Interviewer: A tyrosine, followed closely by several arginines, marks this site on a polymerase nucleotidyl transferase domain-containing protein from Treponema.

The target sequence is MITEEIRQIAEKIKEALDPERIYLFGSYARNQETETSDYDFYVVVDEREEKSLVLSQQAYRAIREYRTTPCDIIVNSRSHFNERCKRQTLENTVVTEGVVMYER

The starting design, an 88-residue minibinder, is DMSLTDRARLIVSLLQRLTANPGDRKVLNAVVREANAFVSQVRSQKAPGFEEEILDFIQAIAANGPNLDAKFFLAILEMLLDLLESKE

Predicted starting complex, target first:
């Protein structure tokens, strides 16, 4: 179930990273969440000098005060995402069952 | 002894083996052990650049042992490894 909190978090990630696309995936995207489920976000960015983990940590900092539930935030470039979507990877799962929260 | 980068490389290789054979308890136990060791090493060496959310996440995944989501953990560790290798 996509809640207002999930939408607010996606908006903060968008503001922090200026990404190409944001996916919600995992239990909330499948409508299988429990009271202990984390929010799972996958963020696709253009090619940048900053490494993906640095960008992920920037997103964590940006949403820290707005979240009431732990968030998992993965950030990768468009080329990384596109290369892996066709194999048995997390990116394939994201494309298959994820919800597009934002697209440039 | 083992660098953070070398430990991350080991964990990635173990996770790749685990995705190929999810029932391999020996490999699963190695992933859990090495993930905990990674977090301990970062904290004991006071390695800069790690937000607590990342360290807590790695530790929580390792604590879930049999329920480990190898694809998710691998994605996190690949991001980590890319950062660490860029600093060498």
């Amino acid at each position: 179930m996509i809640t207002e909190e999930i939408r607010q978090i996606a908006e903060k990630i968008k503001e922090a990273l200026d990404p190409e696309r944001i996916y919600l995936f995992g239990s909330y995207a499948r409508n299988q969440e429990t009271e202990t489920s984390d929010y799972d976000f996958y963020v696709v960015v253009d090619e940048r000098e900053e490494k993906s983990l640095v960008l992920s940590q920037q997103a964590y900092r940006a949403i820290r005060e707005y979240r009431t539930t732990p968030c998992d935030i993965i950030v990768n470039s468009r080329s990384h995402f596109n290369e892996r979507c066709k194999r048995q990877t997390l990116e394939n799962t994201v494309v298959t069952e994820g919800v597009v929260m934002y697209e440039r | 002894d083992m660098s953070l980068t070398d430990r991350a490389r080991l964990i990635v290789s173990l996770l790749q083996r685990l995705t190929a054979n999810p029932g391999d308890r020996k490999v699963l136990n190695a992933v859990v052990r090495e993930a905990n060791a990674f977090v301990s090493q970062v904290r004991s060496q006071k390695a800069p650049g790690f937000e607590e959310e990342i360290l807590d996440f790695i530790q929580a995944i390792a604590a879930n042992g049999p329920n480990l989501d190898a694809k998710f953990f691998l994605a996190i560790l690949e991001m980590l490894l890319d950062l660490l290798e860029s600093k060498e």

How do they meet?

Designer: Mainly through the binder's third and fourth helices and the loop before the third. They face that tyrosine, the target's Tyr60, along with its nonpolar Leu53, Ile74 and Leu90 and charged residues such as Lys51, Arg64 and Asp72. Every structure and every shift in binding here comes from computation, not measurement.

Interviewer: What does Asn64Lys do in the binder's third helix?

Designer: Asn64 has no consistent partner on the target. With lysine, the design ranks far better and becomes the working design. Lys64 finds no lasting partner either, although binder Phe50 now meets target Leu53 and binder Lys71 meets target Gln88. The contacts at the mutated position don't explain the gain.

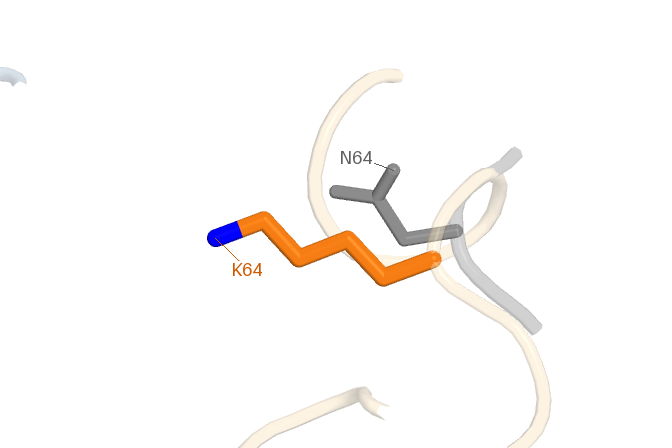
Asn64Lys, with the old side chain gray and the new orange; target residues, blue in close-ups, are too distant to appear here. Here and below, any dashes link polar atoms that lie close in one sampled model; only those that persist from model to model count as bonds in the text.

Interviewer: And Lys71Gly, in the fourth helix?

Designer: Lys71 lies against the target's Gln88, Thr89 and Leu90. This design ranks far worse, and its placement on the target is uncertain. Glycine removes the side chain and tends to loosen helices, so either effect could be responsible.

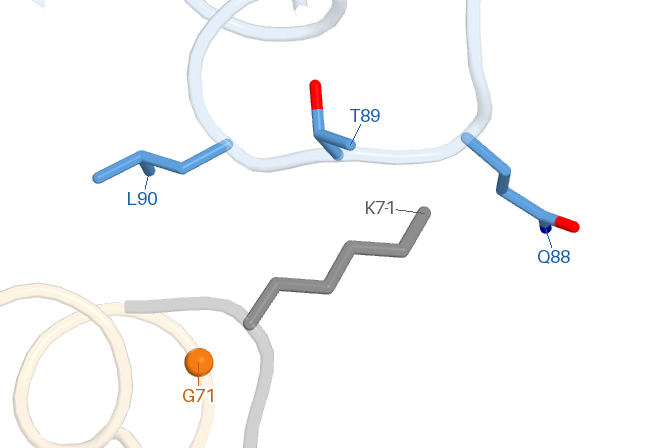
Lys71Gly beside target Gln88, Thr89 and Leu90.

Interviewer: What about Ser86Gln, near the end of that helix?

Designer: Ser86 only grazes target Lys51. The glutamine version ranks far lower than the working design. It actually rests more fully against that lysine, so the contacts offer no clear reason for the drop.

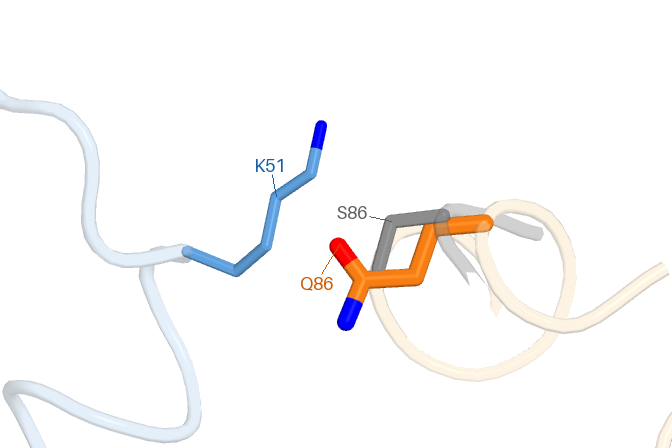
Ser86Gln next to target Lys51.

Interviewer: How does Leu80Gln fare?

Designer: Leu80, also in the fourth helix, sits against target Leu53. The design ranks far worse. Gln80 still reaches that leucine, but binder Asp82 loses its salt bridge to target Lys51, and binder Leu83 loses contact with the same lysine. A polar amide probably suits this greasy spot poorly and unsettles its neighbours.

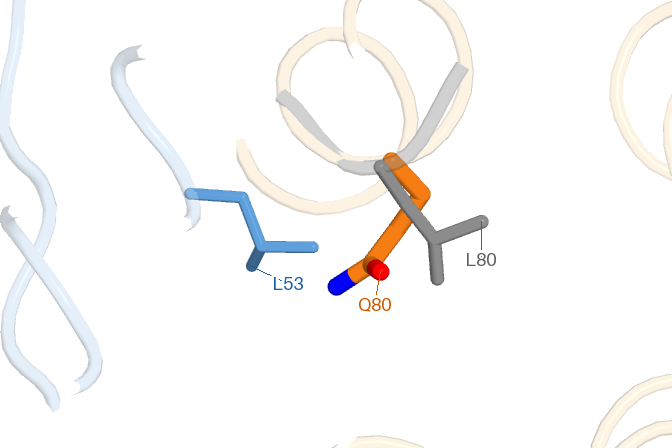
Leu80Gln with target Leu53.

Interviewer: What happens with Phe50Leu, in the loop before the third helix?

Designer: Phe50 leans on target Leu53, and the replacement ranks far lower. Leu50 only brushes target Leu53 and Gln57. Binder Glu51 loses its backbone hydrogen bond to target Gln57 and its salt bridge to target Arg64. Farther away, binder Lys71 leaves target Gln88, while binder Phe57 gains contact with target Tyr60. The aromatic ring may brace the loop in a way leucine cannot.

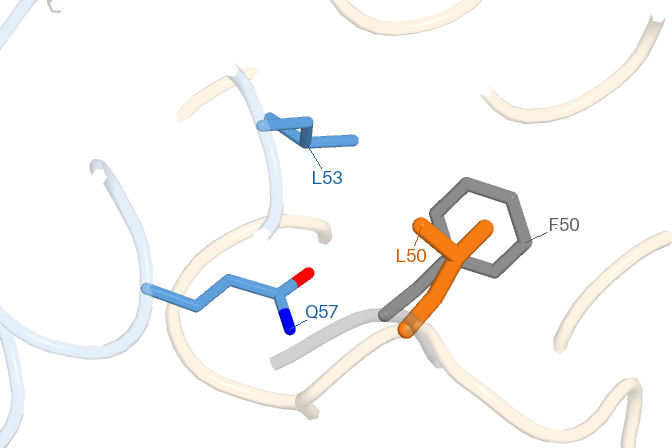
Phe50Leu near target Leu53 and Gln57.

Interviewer: And Phe50Ser at the same position?

Designer: This swaps the ring on target Leu53 for a small polar group, and it too ranks far worse. Ser50 merely skims target Gln57, and binder Gly49 and Glu51 lose their backbone hydrogen bonds to that glutamine. Both substitutions suggest that the large ring helps position the loop's backbone.

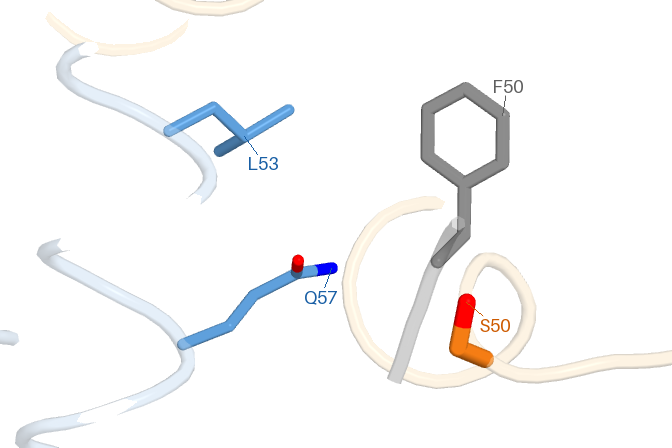
Phe50Ser near target Leu53 and Gln57.

Interviewer: What comes of Glu53Gln in the third helix?

Designer: Glu53 lies along target Tyr60 and forms a salt bridge with target Arg64. The design ranks far lower, with no reliable binding arrangement predicted. Glutamine has nearly the same shape without the charge, which suggests that the negative charge matters beside the target's arginines.

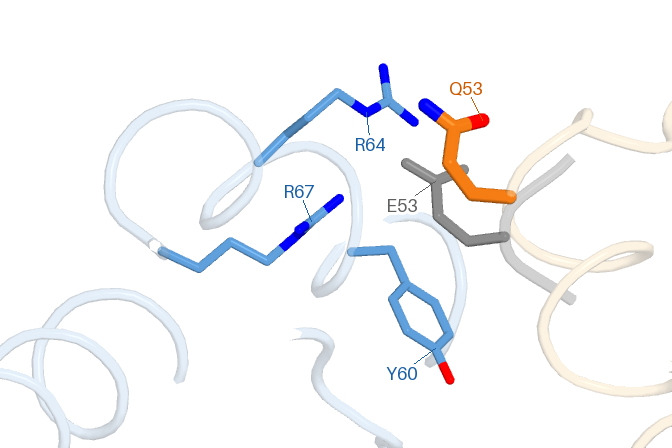
Glu53Gln overlaid on the earlier design's pose, with target Tyr60, Arg64 and Arg67.

Interviewer: How about Asn67Lys?

Designer: Asn67 sits in the loop between the third and fourth helices, without a regular target contact. The design ranks about the same, so the mutation isn't kept. Lys67 also stays clear of the target, which probably explains the tolerance, though binder Ile54 slips off target Tyr60.

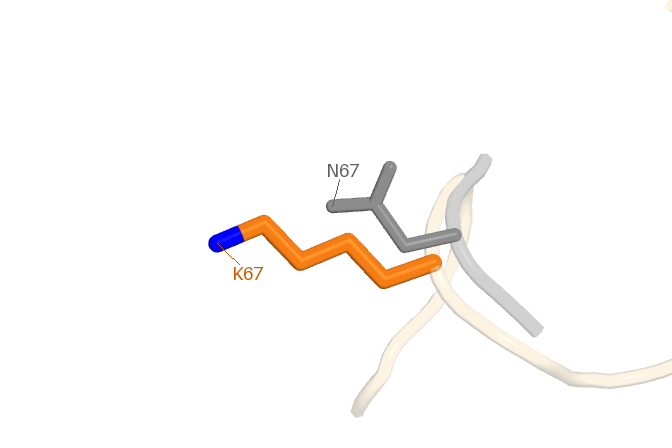
Asn67Lys, with no target residue near enough to show.

Interviewer: What does Phe72Lys do in the fourth helix?

Designer: Phe72 touches the target's Phe25, Ile74 and Leu90, and also its Asp40 and Asp72. This design ranks far higher, making Asn64Lys + Phe72Lys the working design. Lys72 stays against target Phe25 and forms salt bridges with those aspartates. It likely suits this mixed surface because its carbon chain can lie against a ring while its tip pairs with acids that phenylalanine merely covers.

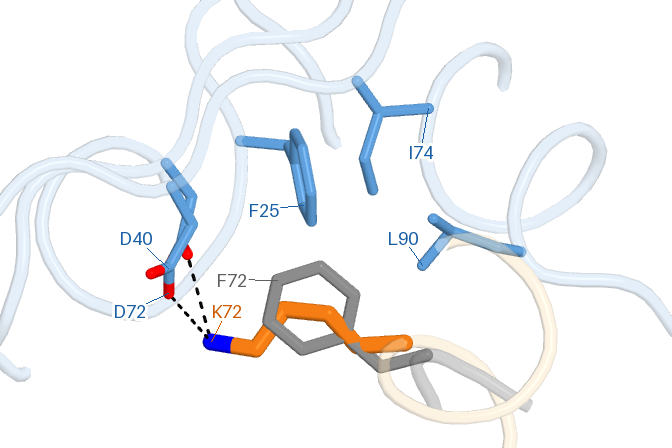
Phe72Lys among target Phe25, Asp40, Asp72, Ile74 and Leu90.

Interviewer: And Leu83Arg, farther along that helix?

Designer: Leu83 nestles against target Lys51 and Leu53. With arginine, the design ranks worse. Arg83 keeps only the leucine contact, and packing is lost elsewhere, including between binder Ile76 and target Ile74. Binder Glu78 gains a hydrogen bond to target His80 but comes near the like charge of target Glu91. Losing the nonpolar fit against the target lysine may contribute to the drop.

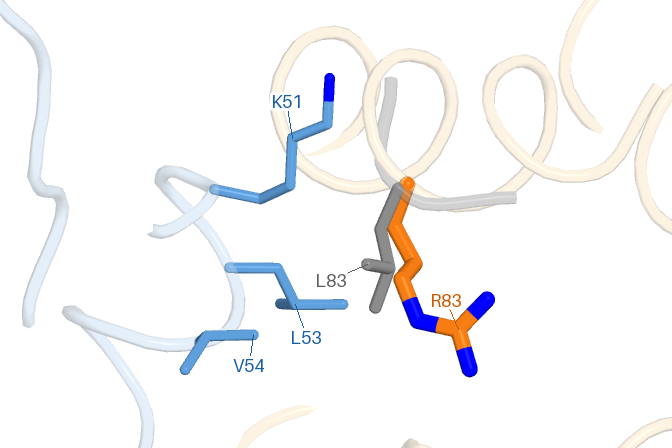
Leu83Arg with target Lys51, Leu53 and Val54.

Interviewer: Where does Ile54Val land?

Designer: Ile54, in the third helix, contacts target Leu53, Gln57 and Tyr60. The variant ranks roughly level with the working design, which stays as it is. Valine reaches the same residues, so the extra carbon seems dispensable.

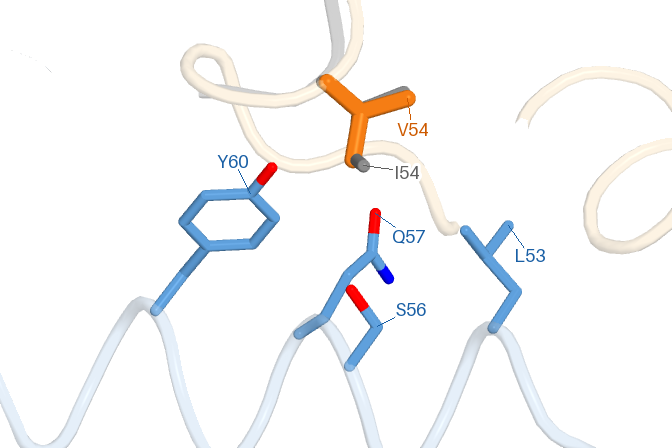
Ile54Val facing target Leu53, Ser56, Gln57 and Tyr60.

Interviewer: What about Ala63Ser in the same helix?

Designer: Ala63 makes no sustained contact with the target. The ranking is essentially unchanged, and alanine stays. Serine makes none either, so the added hydroxyl probably has little bearing on the interface.

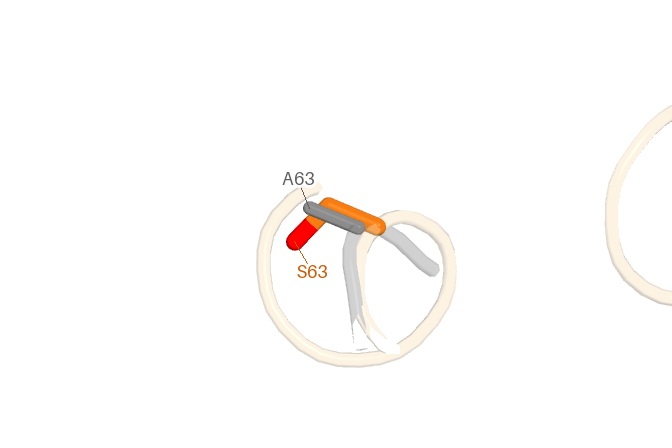
Ala63Ser, with no target residue within drawing range.

Interviewer: How does Leu83His compare?

Designer: It again replaces the leucine resting on target Lys51 and Leu53, and the design ranks lower. His83 keeps target Leu53 but loses the lysine, and binder Glu51 stops packing against target Arg61, both as with arginine. Since histidine is mostly neutral, poor fit seems a likelier shared cause than charge repulsion alone.

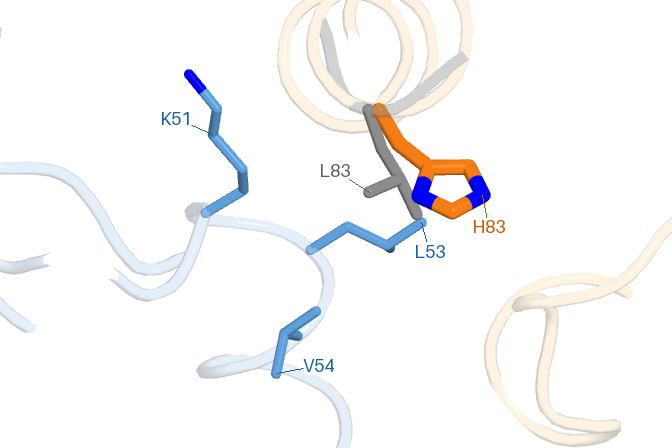
Leu83His with target Lys51, Leu53 and Val54.

Interviewer: What happens with Phe57Arg in the third helix?

Designer: Phe57 presses against target Asp72. The design ranks better, so the working design becomes Phe57Arg + Asn64Lys + Phe72Lys. Arg57 forms salt bridges with target Asp38 and Asp72, lies against target Tyr60 and donates a hydrogen bond to the backbone of target Cys71. Binder Lys64 now pairs with target Asp38 too. Matching this acidic patch plausibly outweighs what is lost: binder Glu51's bridge to target Arg64 and binder Ile54's contact with target Gln57.

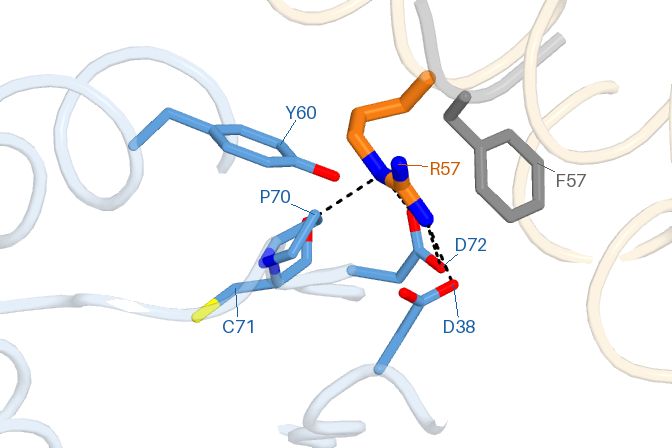
Phe57Arg among target Asp38, Tyr60, Pro70, Cys71 and Asp72.

Interviewer: And Ile76Phe in the fourth?

Designer: Ile76 sits on Asp72 and Ile74 in a target strand. The design ranks about the same and isn't carried forward. Phe76 makes only glancing contact with target Tyr60, Asp72, Ile73 and Ile74, while binder Ile54 regains target Gln57. Wider reach may offset a looser fit.

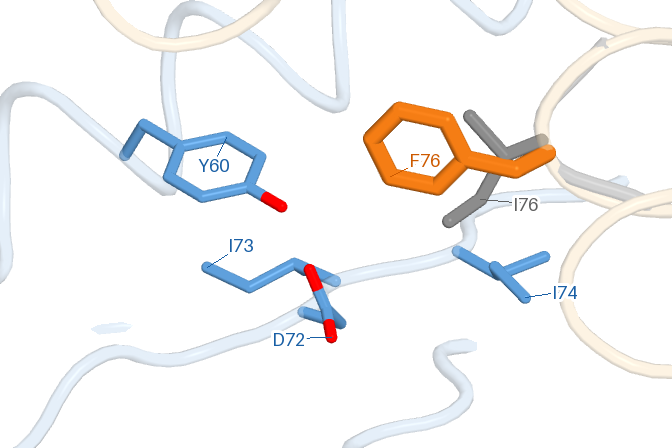
Ile76Phe beside target Tyr60, Asp72, Ile73 and Ile74.

Interviewer: What does Ile54Phe change?

Designer: In the working design, Ile54 touches target Leu53 and Tyr60. The ranking hardly moves, so isoleucine remains. Phe54 keeps target Leu53 and trades the tyrosine for target Gln57. Taken with valine, this suggests that the position accepts nonpolar side chains of several sizes.

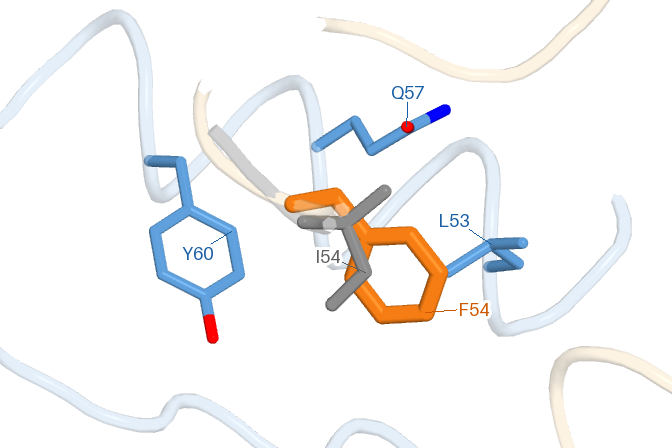
Ile54Phe facing target Leu53, Gln57 and Tyr60.

Interviewer: How does Leu83Ile fare?

Designer: Leu83 still lies against target Lys51 and Leu53. This design ranks about on a par with the working design, which keeps its leucine. Ile83 preserves the contacts with both, unlike arginine or histidine, supporting the idea that an aliphatic side chain fits here.

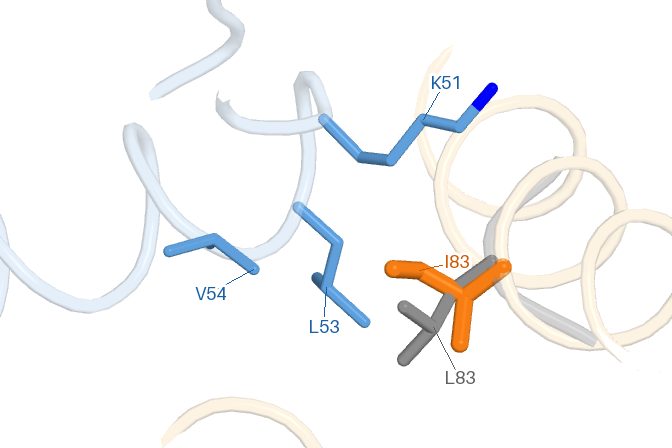
Leu83Ile with target Lys51, Leu53 and Val54.

Interviewer: And Lys64Ile?

Designer: Lys64 has its salt bridge to target Asp38 in the working design. With isoleucine the design ranks much the same, and lysine is retained. Ile64 has no stable target contact, so that bridge appears to add little. This also cautions against crediting the earlier Asn64Lys gain to charge. Removing asparagine, a poor helix former, might matter instead, but that is conjecture.

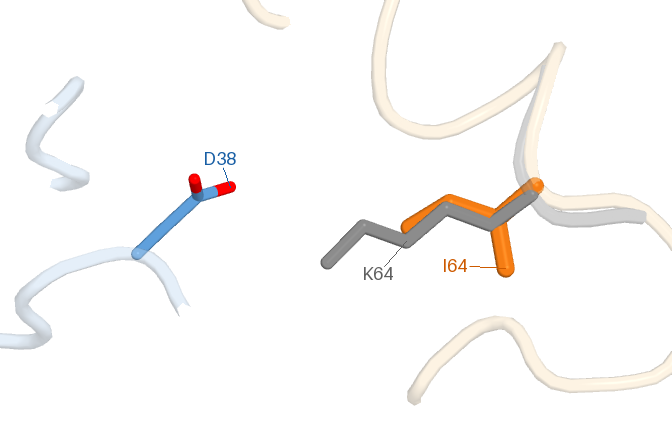
Lys64Ile near target Asp38.

Interviewer: Which design comes out best overall?

Designer: Phe57Arg + Asn64Lys + Phe72Lys, which ranks far better than the start and has a confidently predicted interface.

Its sequence is DMSLTDRARLIVSLLQRLTANPGDRKVLNAVVREANAFVSQVRSQKAPGFEEEILDRIQAIAAKGPNLDAKKFLAILEMLLDLLESKE

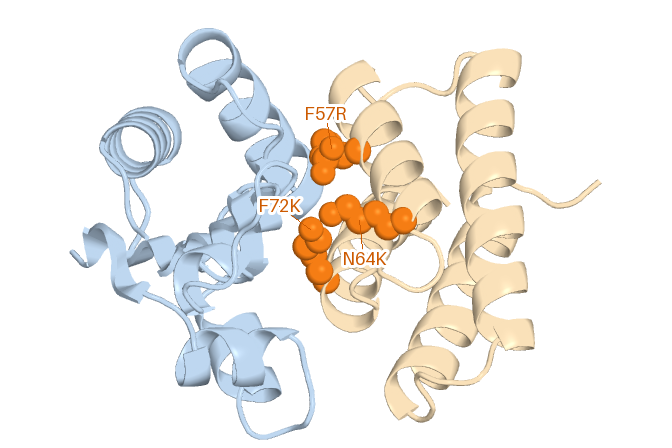
The whole final complex, with the target pale blue, the binder pale orange and the side chains that differ from the start as orange spheres.

Interviewer: So what does this target want from a binder?

Designer: The predictions favor long, positive side chains over phenylalanine at binder positions 57 and 72, facing the target's Asp38, Asp40 and Asp72. They favor the opposite charge at binder position 53, where glutamate lies along target Tyr60 and pairs with target Arg64 and Arg67.

Around target Leu53, they favor a nonpolar cluster from the binder: phenylalanine at 50, leucine at 80, leucine or isoleucine at 83, and a hydrophobic residue at 54, where size matters less. Binder Lys71 is best kept against target Leu90, while binder position 76 accepts isoleucine or phenylalanine. The binder's Gly49, Glu51, Ala75, Glu78, Met79 and Asp82 also line the modelled interface, but no mutation tests them.

The binder changes to avoid, on these predictions, are shrinking Phe50, neutralizing Glu53, putting glycine at 71 and placing polar side chains at 80 or 83. Asparagine at 64 and glutamine at 86 are also disfavored, for reasons the contacts leave open.